# Minibinder design against a MerR regulatory family protein

The starting design is an 83-residue, three-helix minibinder modelled against a MerR regulatory family protein from Bacillota, possibly a single domain of it. All structures here are predictions, and all changes in binding are computed from them rather than measured.

Target sequence: MKQYKPKEFSEMLNVSVKTLQRWDNHGVLPAYRNPKGRRYYTEEQYKEYMSIQEENKVGEVVIQIQVRKMI

Starting design: SRSAKRMTKAAEQLIALLKKARAGGTGSQKKVYSSLIARAEDFREFFQTVERQPHLSGMLPGPMKRFQDLLNEVEATMKRFNQ

Structure prediction before any mutation:
């Protein structure tokens, strides 16, 4: 299982390590922690392909936002 | 991708809604809304990053689910404050 240190993963996404830390802290893209408590990211987080089921989830999120705006 | 573009727009709409709610809130409510806005802006930034780099589209499902969790939290917060 391929794992990436924050610097490696930041270069793959063309963002800063500070951005990755913010995304982890705010629950946008949570990092995994090793036993020493250091952040790492996984190949699965990077290479997962969009499926038909995931495309349907995009539609559900858009609908939920439209409904909630009426509240 | 189209999915990333839709999610970027969804995050923009949430930010606009939260800023409007903050404007009408008390001092303590403004702090809560400001925290939610900062989180929503990080989601927007993430979705824009994916939108600009098509090879990252596989990263969408997790952040999309967590964005739904944020929407639920926003809804609960707004109900709590309007009661």
């Amino acid at each position: 299982m391929k794992q990436y240190k924050p610097k490696e993963f930041s270069e793959m996404l063309n963002v800063s390590v500070k951005t990755l830390q913010r995304w982890d802290n705010h629950g946008v893209l949570p990092a995994y922690r090793n036993p020493k408590g250091r952040r790492y990211y996984t190949e699965e987080q990077y290479k997962e392909y969009m499926s038909i089921q995931e495309e349907n989830k995009v539609g559900e999120v858009v609908i939920q936002i439209q409904v909630r705006k009426m509240i | 991708s189209r999915s990333a573009k839709r999610m970027t727009k969804a995050a923009e709409q949430l930010i606009a809604l939260l800023k409007k709610a903050r404007a009408g809130g008390t001092g303590s409510q403004k702090k809560v809304y400001s925290s939610l806005i900062a989180r929503a802006e990080d989601f927007r930034e993430f979705f824009q990053t994916v939108e600009r780099q098509p090879h990252l589209s596989g990263m969408l499902p997790g952040p999309m689910k967590r964005f739904q969790d944020l929407l639920n939290e926003v809804e609960a917060t707004m109900k709590r404050f309007n009661q």

Binder helix 2 lies across target R22, W23, H26 and V28. The start of helix 3 meets a largely hydrophobic patch around target F9, L13, L29 and Y46. The far end of that helix joins helix 1 against the target's C-terminal region, near V61, I65 and R68.

Each candidate is made from and compared with the reference, meaning the best design so far. Substitutions carry forward only when their candidate becomes the reference.

## The aromatic contacts of helices 2 and 3

F67A removes a binder ring that rests against target V61 and I65. The calculation disfavors it. The binder adopts a different pose, with alanine only grazing target I63, so the ring probably helps set how helix 3 sits on this nonpolar surface.

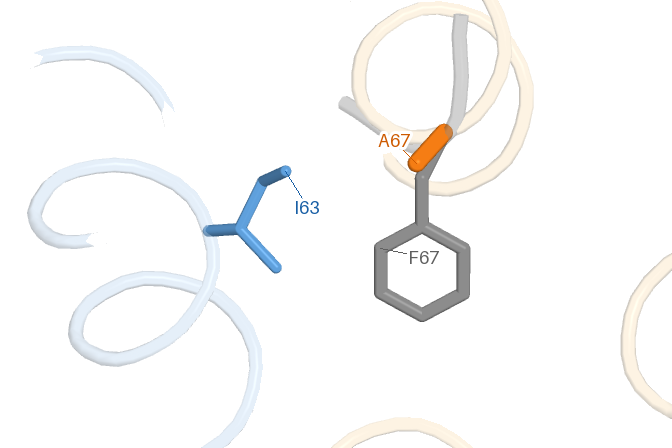
F67A near target I63, with the old binder laid onto the new pose, the old side chain in gray, the new one in orange and target residues in blue. The close-ups each come from a single predicted structure, whose polar contacts are dashed; the text goes by what most predictions agree on, which may be fewer bonds.

F46S puts a small polar side chain where the binder's phenylalanine lies against target W23 and V28. It is predicted to weaken binding greatly. No reliable pose emerges, which suggests that the interface depends on covering these hydrophobic residues.

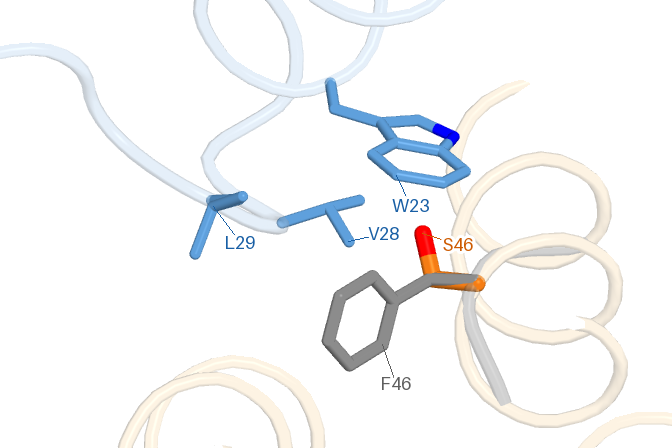
F46S laid onto the earlier design's pose, with target W23, V28 and L29.

The next candidate combines H55S, M59G and F67W. Binder H55 brushes target M12 and Y46, M59 nestles among target F9, L13, L29, Q45 and Y46, and F67 meets target V61 and I65. The set is computed to be strongly unfavorable, and the binder has no dependable placement. Losing the methionine side chain is a likely cause, although its effect is not isolated.

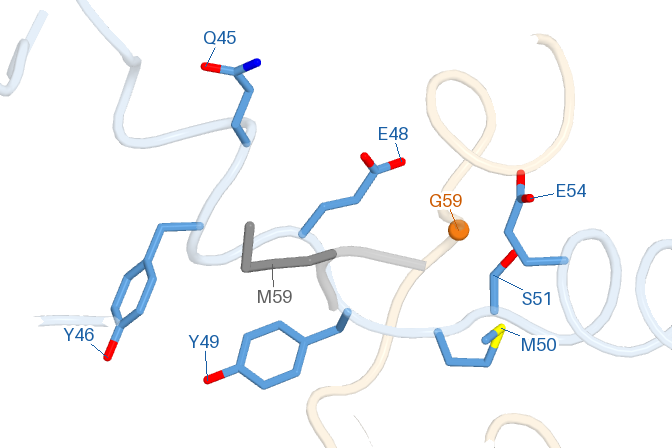
M59G laid onto the earlier design's pose, with target residues including Q45, Y46, E48 and M50.

F43W, F46Y and E75Q come together. Both binder phenylalanines touch target V28, F46 also touches target W23, and binder E75 forms a salt bridge with target R68. This candidate is disfavored by the calculation, and its pose is uncertain. Larger, more polar rings may fit poorly, and glutamine cannot keep the charge pairing, but any of the substitutions could be responsible.

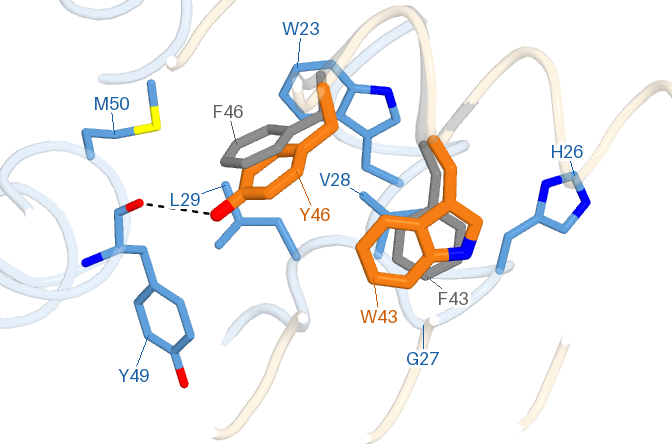
F46Y and F43W, with target residues including W23, H26 and V28.

## Around the target's L13 patch and V28 loop

P63L replaces a proline in binder helix 3 that lightly touches target V28 and L29. Binding is predicted to weaken. Leucine only skims V28, and the pose shifts: binder S3 and R6 gain contacts with target E60, while binder E45 loses its hydrogen bond to target W23, T49 leaves that ring and L60 leaves target M50. Proline may give the helix a local shape that positions other residues.

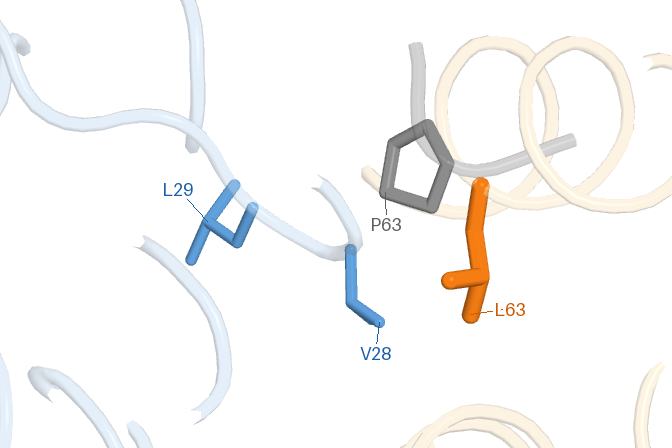
P63L beside target V28 and L29.

R52K exchanges one positive side chain for another in binder helix 2, where arginine has no lasting contact with the target. The substitution is favored by the calculation and enters the reference. Lysine makes no persistent contact either, so the contacts do not explain the gain.

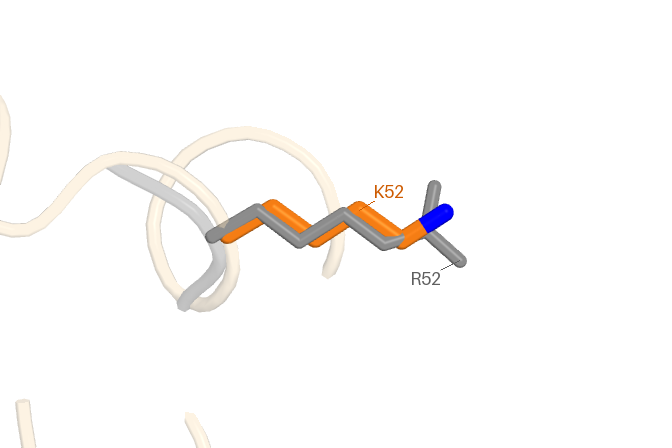
R52K, with no target residue close enough to be drawn.

Q13F, F43Y and F46I alter binder helices 1 and 2. In the current reference, Q13 grazes target Q66, F43 rests on target V28, and F46 covers target W23 and V28. Together they are predicted to weaken binding sharply, and no trustworthy pose results. Branched isoleucine may be a poor replacement for a flat ring against tryptophan, though the other substitutions may contribute.

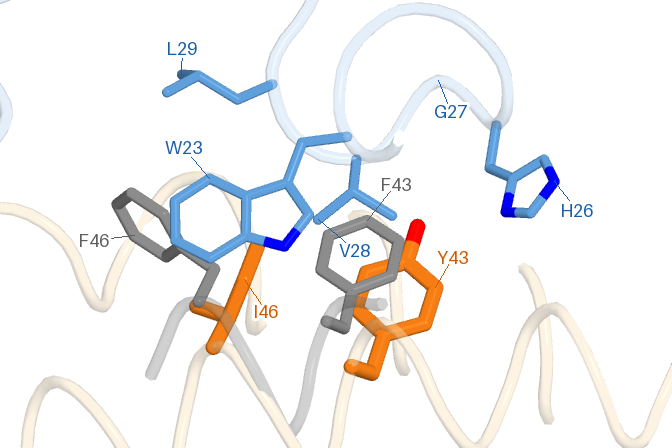
F46I and F43Y, with target W23, H26, G27, V28 and L29.

M59W places a bulky ring where the binder's methionine fits among target F9, L13, L29, Q45 and Y46. The calculation strongly disfavors it. Tryptophan keeps F9, Q45 and Y46 but loses L13 and L29. The pose shifts, giving helix 1 new contacts while separating binder L56 from target Y46 and breaking hydrogen bonds to target W23 and the E48 backbone. The patch appears to suit a flexible chain better than a rigid ring.

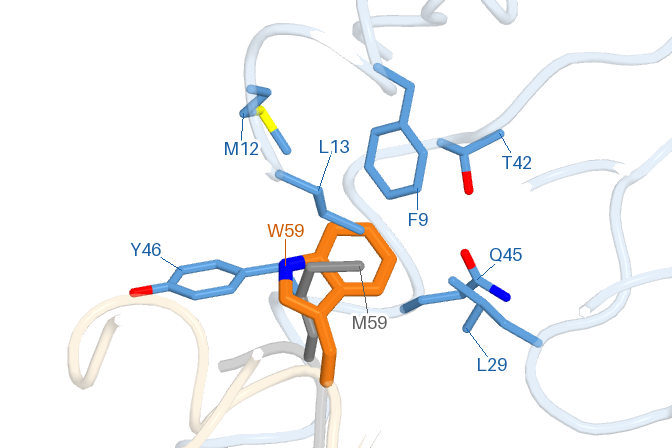
M59W among target residues including F9, L13, L29, Q45 and Y46.

R66M removes a binder arginine that hydrogen-bonds to the backbone of target G27 and V28 and leans on target P30. Predicted binding is essentially unchanged, and the reference keeps arginine. Methionine lies against G27 in a shifted pose, where binder S3, Q13 and P61 reach target E60, V67 and I52, respectively. These gains may offset the lost hydrogen bonds.

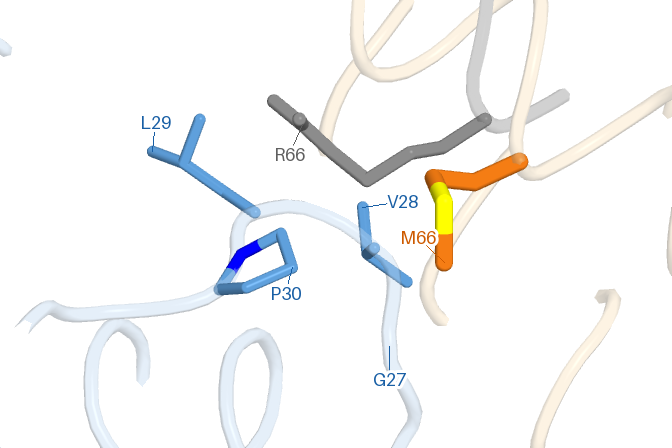
R66M beside target G27, V28, L29 and P30.

R66Q replaces the same arginine, with its hold on target G27, V28 and P30, with a shorter neutral amide. This is computed to be unfavorable. Glutamine also touches G27 without the backbone hydrogen bonds, and binder D42 loses its packing against target H26. Binder L71 and N72 gain contacts with target M70 and Q66, but these apparently compensate less well than the rearrangement seen with methionine.

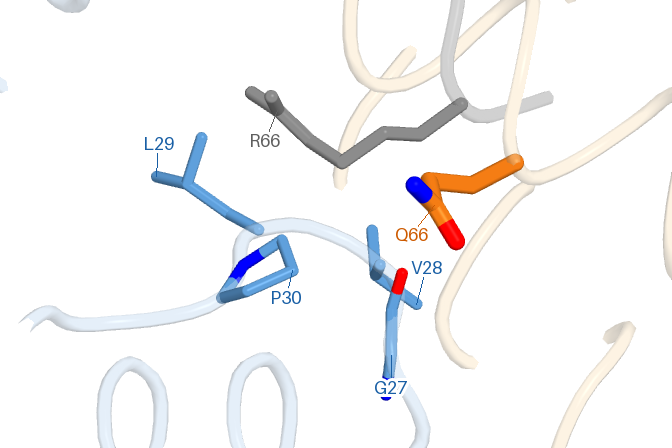
R66Q beside target G27, V28, L29 and P30.

## Helix 2 along target W23 and H26

A10H, S35E and D42S form the next candidate. Binder A10 and S35 have no stable target contact in the reference, whereas D42 forms a salt bridge with target R22, touches target W23 and H26, and hydrogen-bonds to H26. The combination is predicted to strengthen binding, and all three substitutions carry forward. Serine retains the H26 packing and hydrogen bond, binder Q13 gains target V67, and H10 and E35 remain without steady partners. The salt bridge seems dispensable in this setting, but no single substitution can be credited.

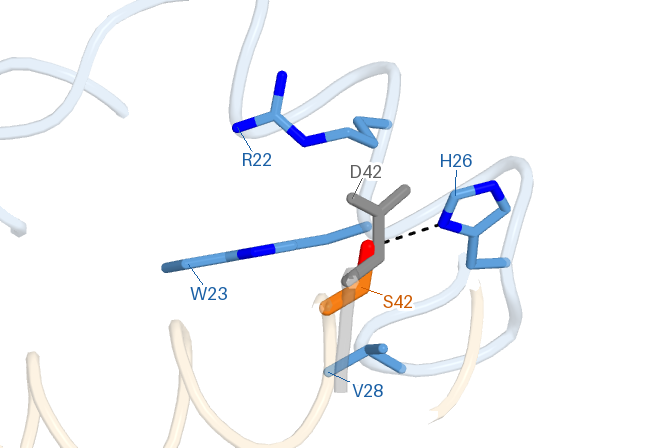
D42S with target R22, W23, H26 and V28.

T49V swaps a hydroxyl for a methyl group on a binder residue that sits against target W23. The calculation favors it, making this candidate the reference. Valine keeps W23 and adds target V15. It has nearly the shape of threonine, so the benefit probably comes from a better chemical match to these nonpolar neighbors.

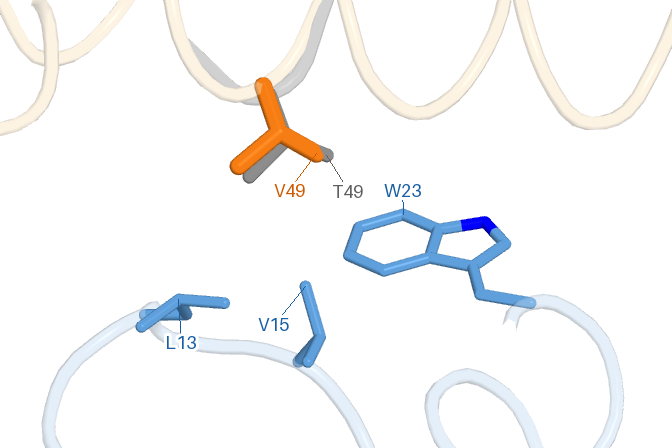
T49V with target L13, V15 and W23.

## Helix 3 and the edges of the interface

A21W, A38Q and L71Y each enlarge a binder side chain. A21 has no regular target partner, A38 brushes target H26, and L71 rests on target I65. The computed effect is about neutral, so the reference stands. Each new residue keeps much the same contacts as the old one. Additional contacts elsewhere, with target E48, V61 and V62, bring no clear net benefit.

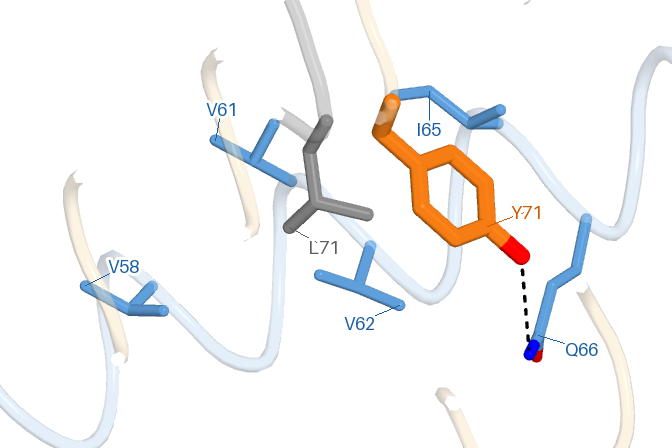
L71Y with target V58, V61, V62, I65 and Q66.

L56M, L60Y and Q68Y all lie in binder helix 3, where L56 contacts target L13 and Y46 and the other two now lack consistent partners. A large weakening of binding is predicted. In a shifted pose, M56 moves to target Y49 and M50, Y60 meets target E48 and Y49, and Y68 meets target V62, I63 and Q66. Meanwhile, binder M59 loses target F9, Q45 and Y46. The new packing probably cannot make up for unseating M59, though which substitution drives the shift is unknown.

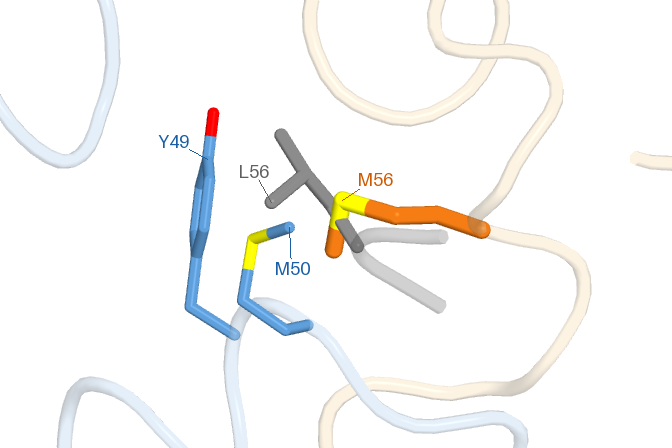
L56M near target Y49 and M50, with the old binder laid onto the new pose.

P63A returns to the binder proline, which now just skims target V28. The substitution is disfavored by the calculation. Alanine makes the same faint contact, and binder E75 gains a hydrogen bond to target Q66, so the contacts offer little explanation. Since alanine and leucine both fare worse, proline's constraint on the backbone may matter more than its size.

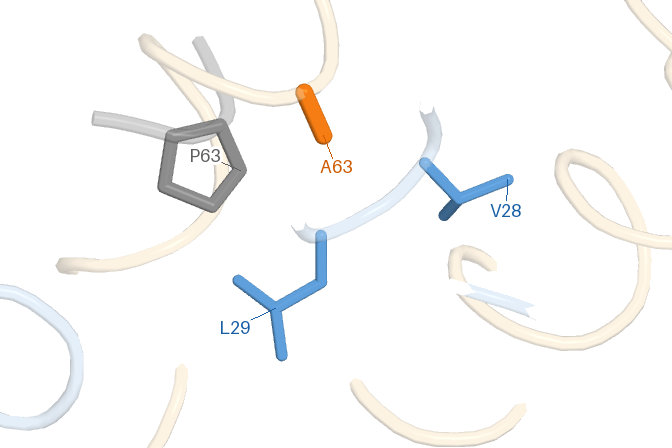
P63A beside target V28 and L29.

F43R introduces a charge where the binder's ring lies on target V28. It is computed to be unfavorable. Arginine still touches V28 and adds a hydrogen bond to the backbone of target H26. That bond may not repay the loss of the phenyl ring and the cost of partly removing a charge from water.

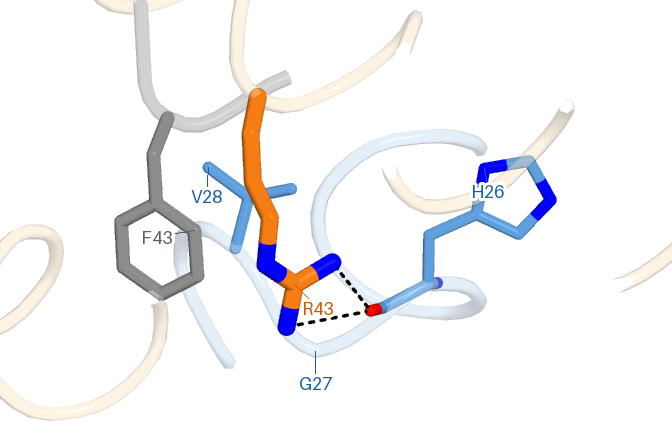
F43R with target H26, G27 and V28.

Q83W changes the binder's C-terminal residue, which has no sustained contact with the target. It is predicted to weaken binding. Tryptophan finds no steady partner either, leaving the result unexplained by contacts.

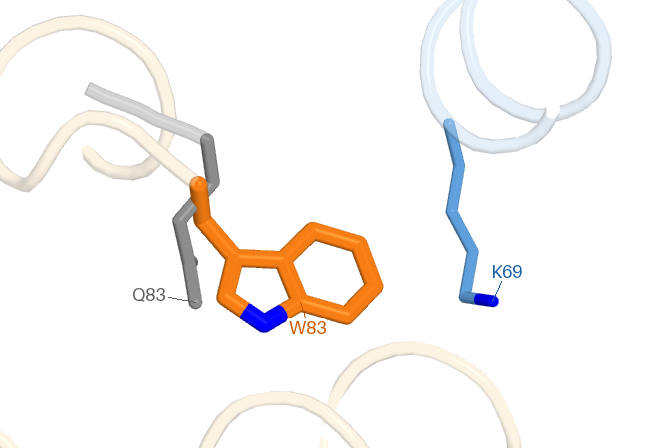
Q83W with target K69.

Q13T, G58R and Q83I are tried together. Binder G58 lightly touches target K47 and Y49, while Q13 and Q83 have no lasting contacts in this reference. The calculation disfavors the set. T13 reaches target V67 and I71, R58 lies against K47 and Y49 and hydrogen-bonds to the latter, binder L71 gains target I63, and I83 stays unengaged. A positive charge beside target K47 could be costly, but the individual effects cannot be separated.

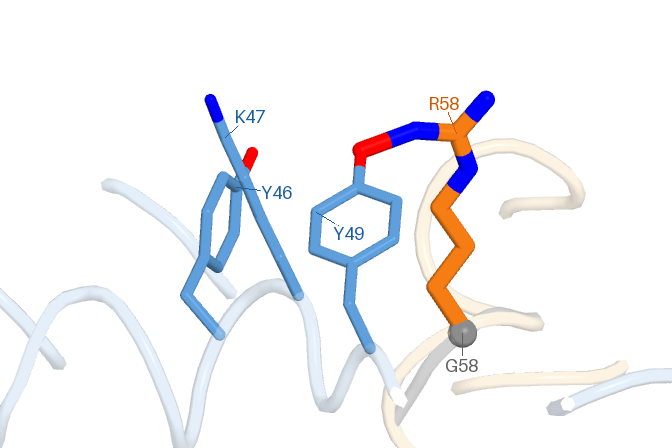
G58R near target Y46, K47 and Y49, with the old binder laid onto the new pose.

## The interface as a whole

The best design carries A10H, S35E, D42S, T49V and R52K. The calculation strongly favors it over the starting design, and its interface is predicted with confidence.

Final design: SRSAKRMTKHAEQLIALLKKARAGGTGSQKKVYSELIARAESFREFFQVVEKQPHLSGMLPGPMKRFQDLLNEVEATMKRFNQ

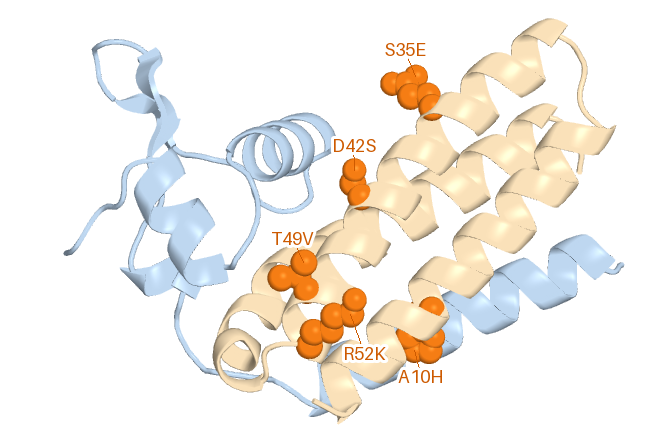
The whole final complex, with the target in pale blue, the binder in pale orange and side chains that differ from the start as orange spheres.

Against this target, the predictions favor closely fitted hydrophobic side chains. Binder F43 and F46 cover the target's W23 and V28 surface, and a small nonpolar V49 extends that cover to target V15. A flexible M59, alongside L56, fills the patch around target F9, L13, L29 and Y46. Farther along helix 3, L71 meets target I65, phenylalanine is preferred to alanine at 67, and proline is preferred at 63 despite its faint contact.

Polar contacts border this packing in the favored design. Binder E45 and E75 pair with target R22 and R68, a small neutral S42 hydrogen-bonds to target H26, and Q53 and R66 bond to the target backbone. Of these positions, only 66 is tested alone, and it tolerates methionine better than glutamine. Lysine is favored over arginine at binder position 52, for no visible reason.

The predictions argue against a small polar residue at binder position 46, arginine at 43, and tryptophan at 59 or the C-terminus. They also disfavor combinations that gain new contacts while pulling M59 away from its hydrophobic patch.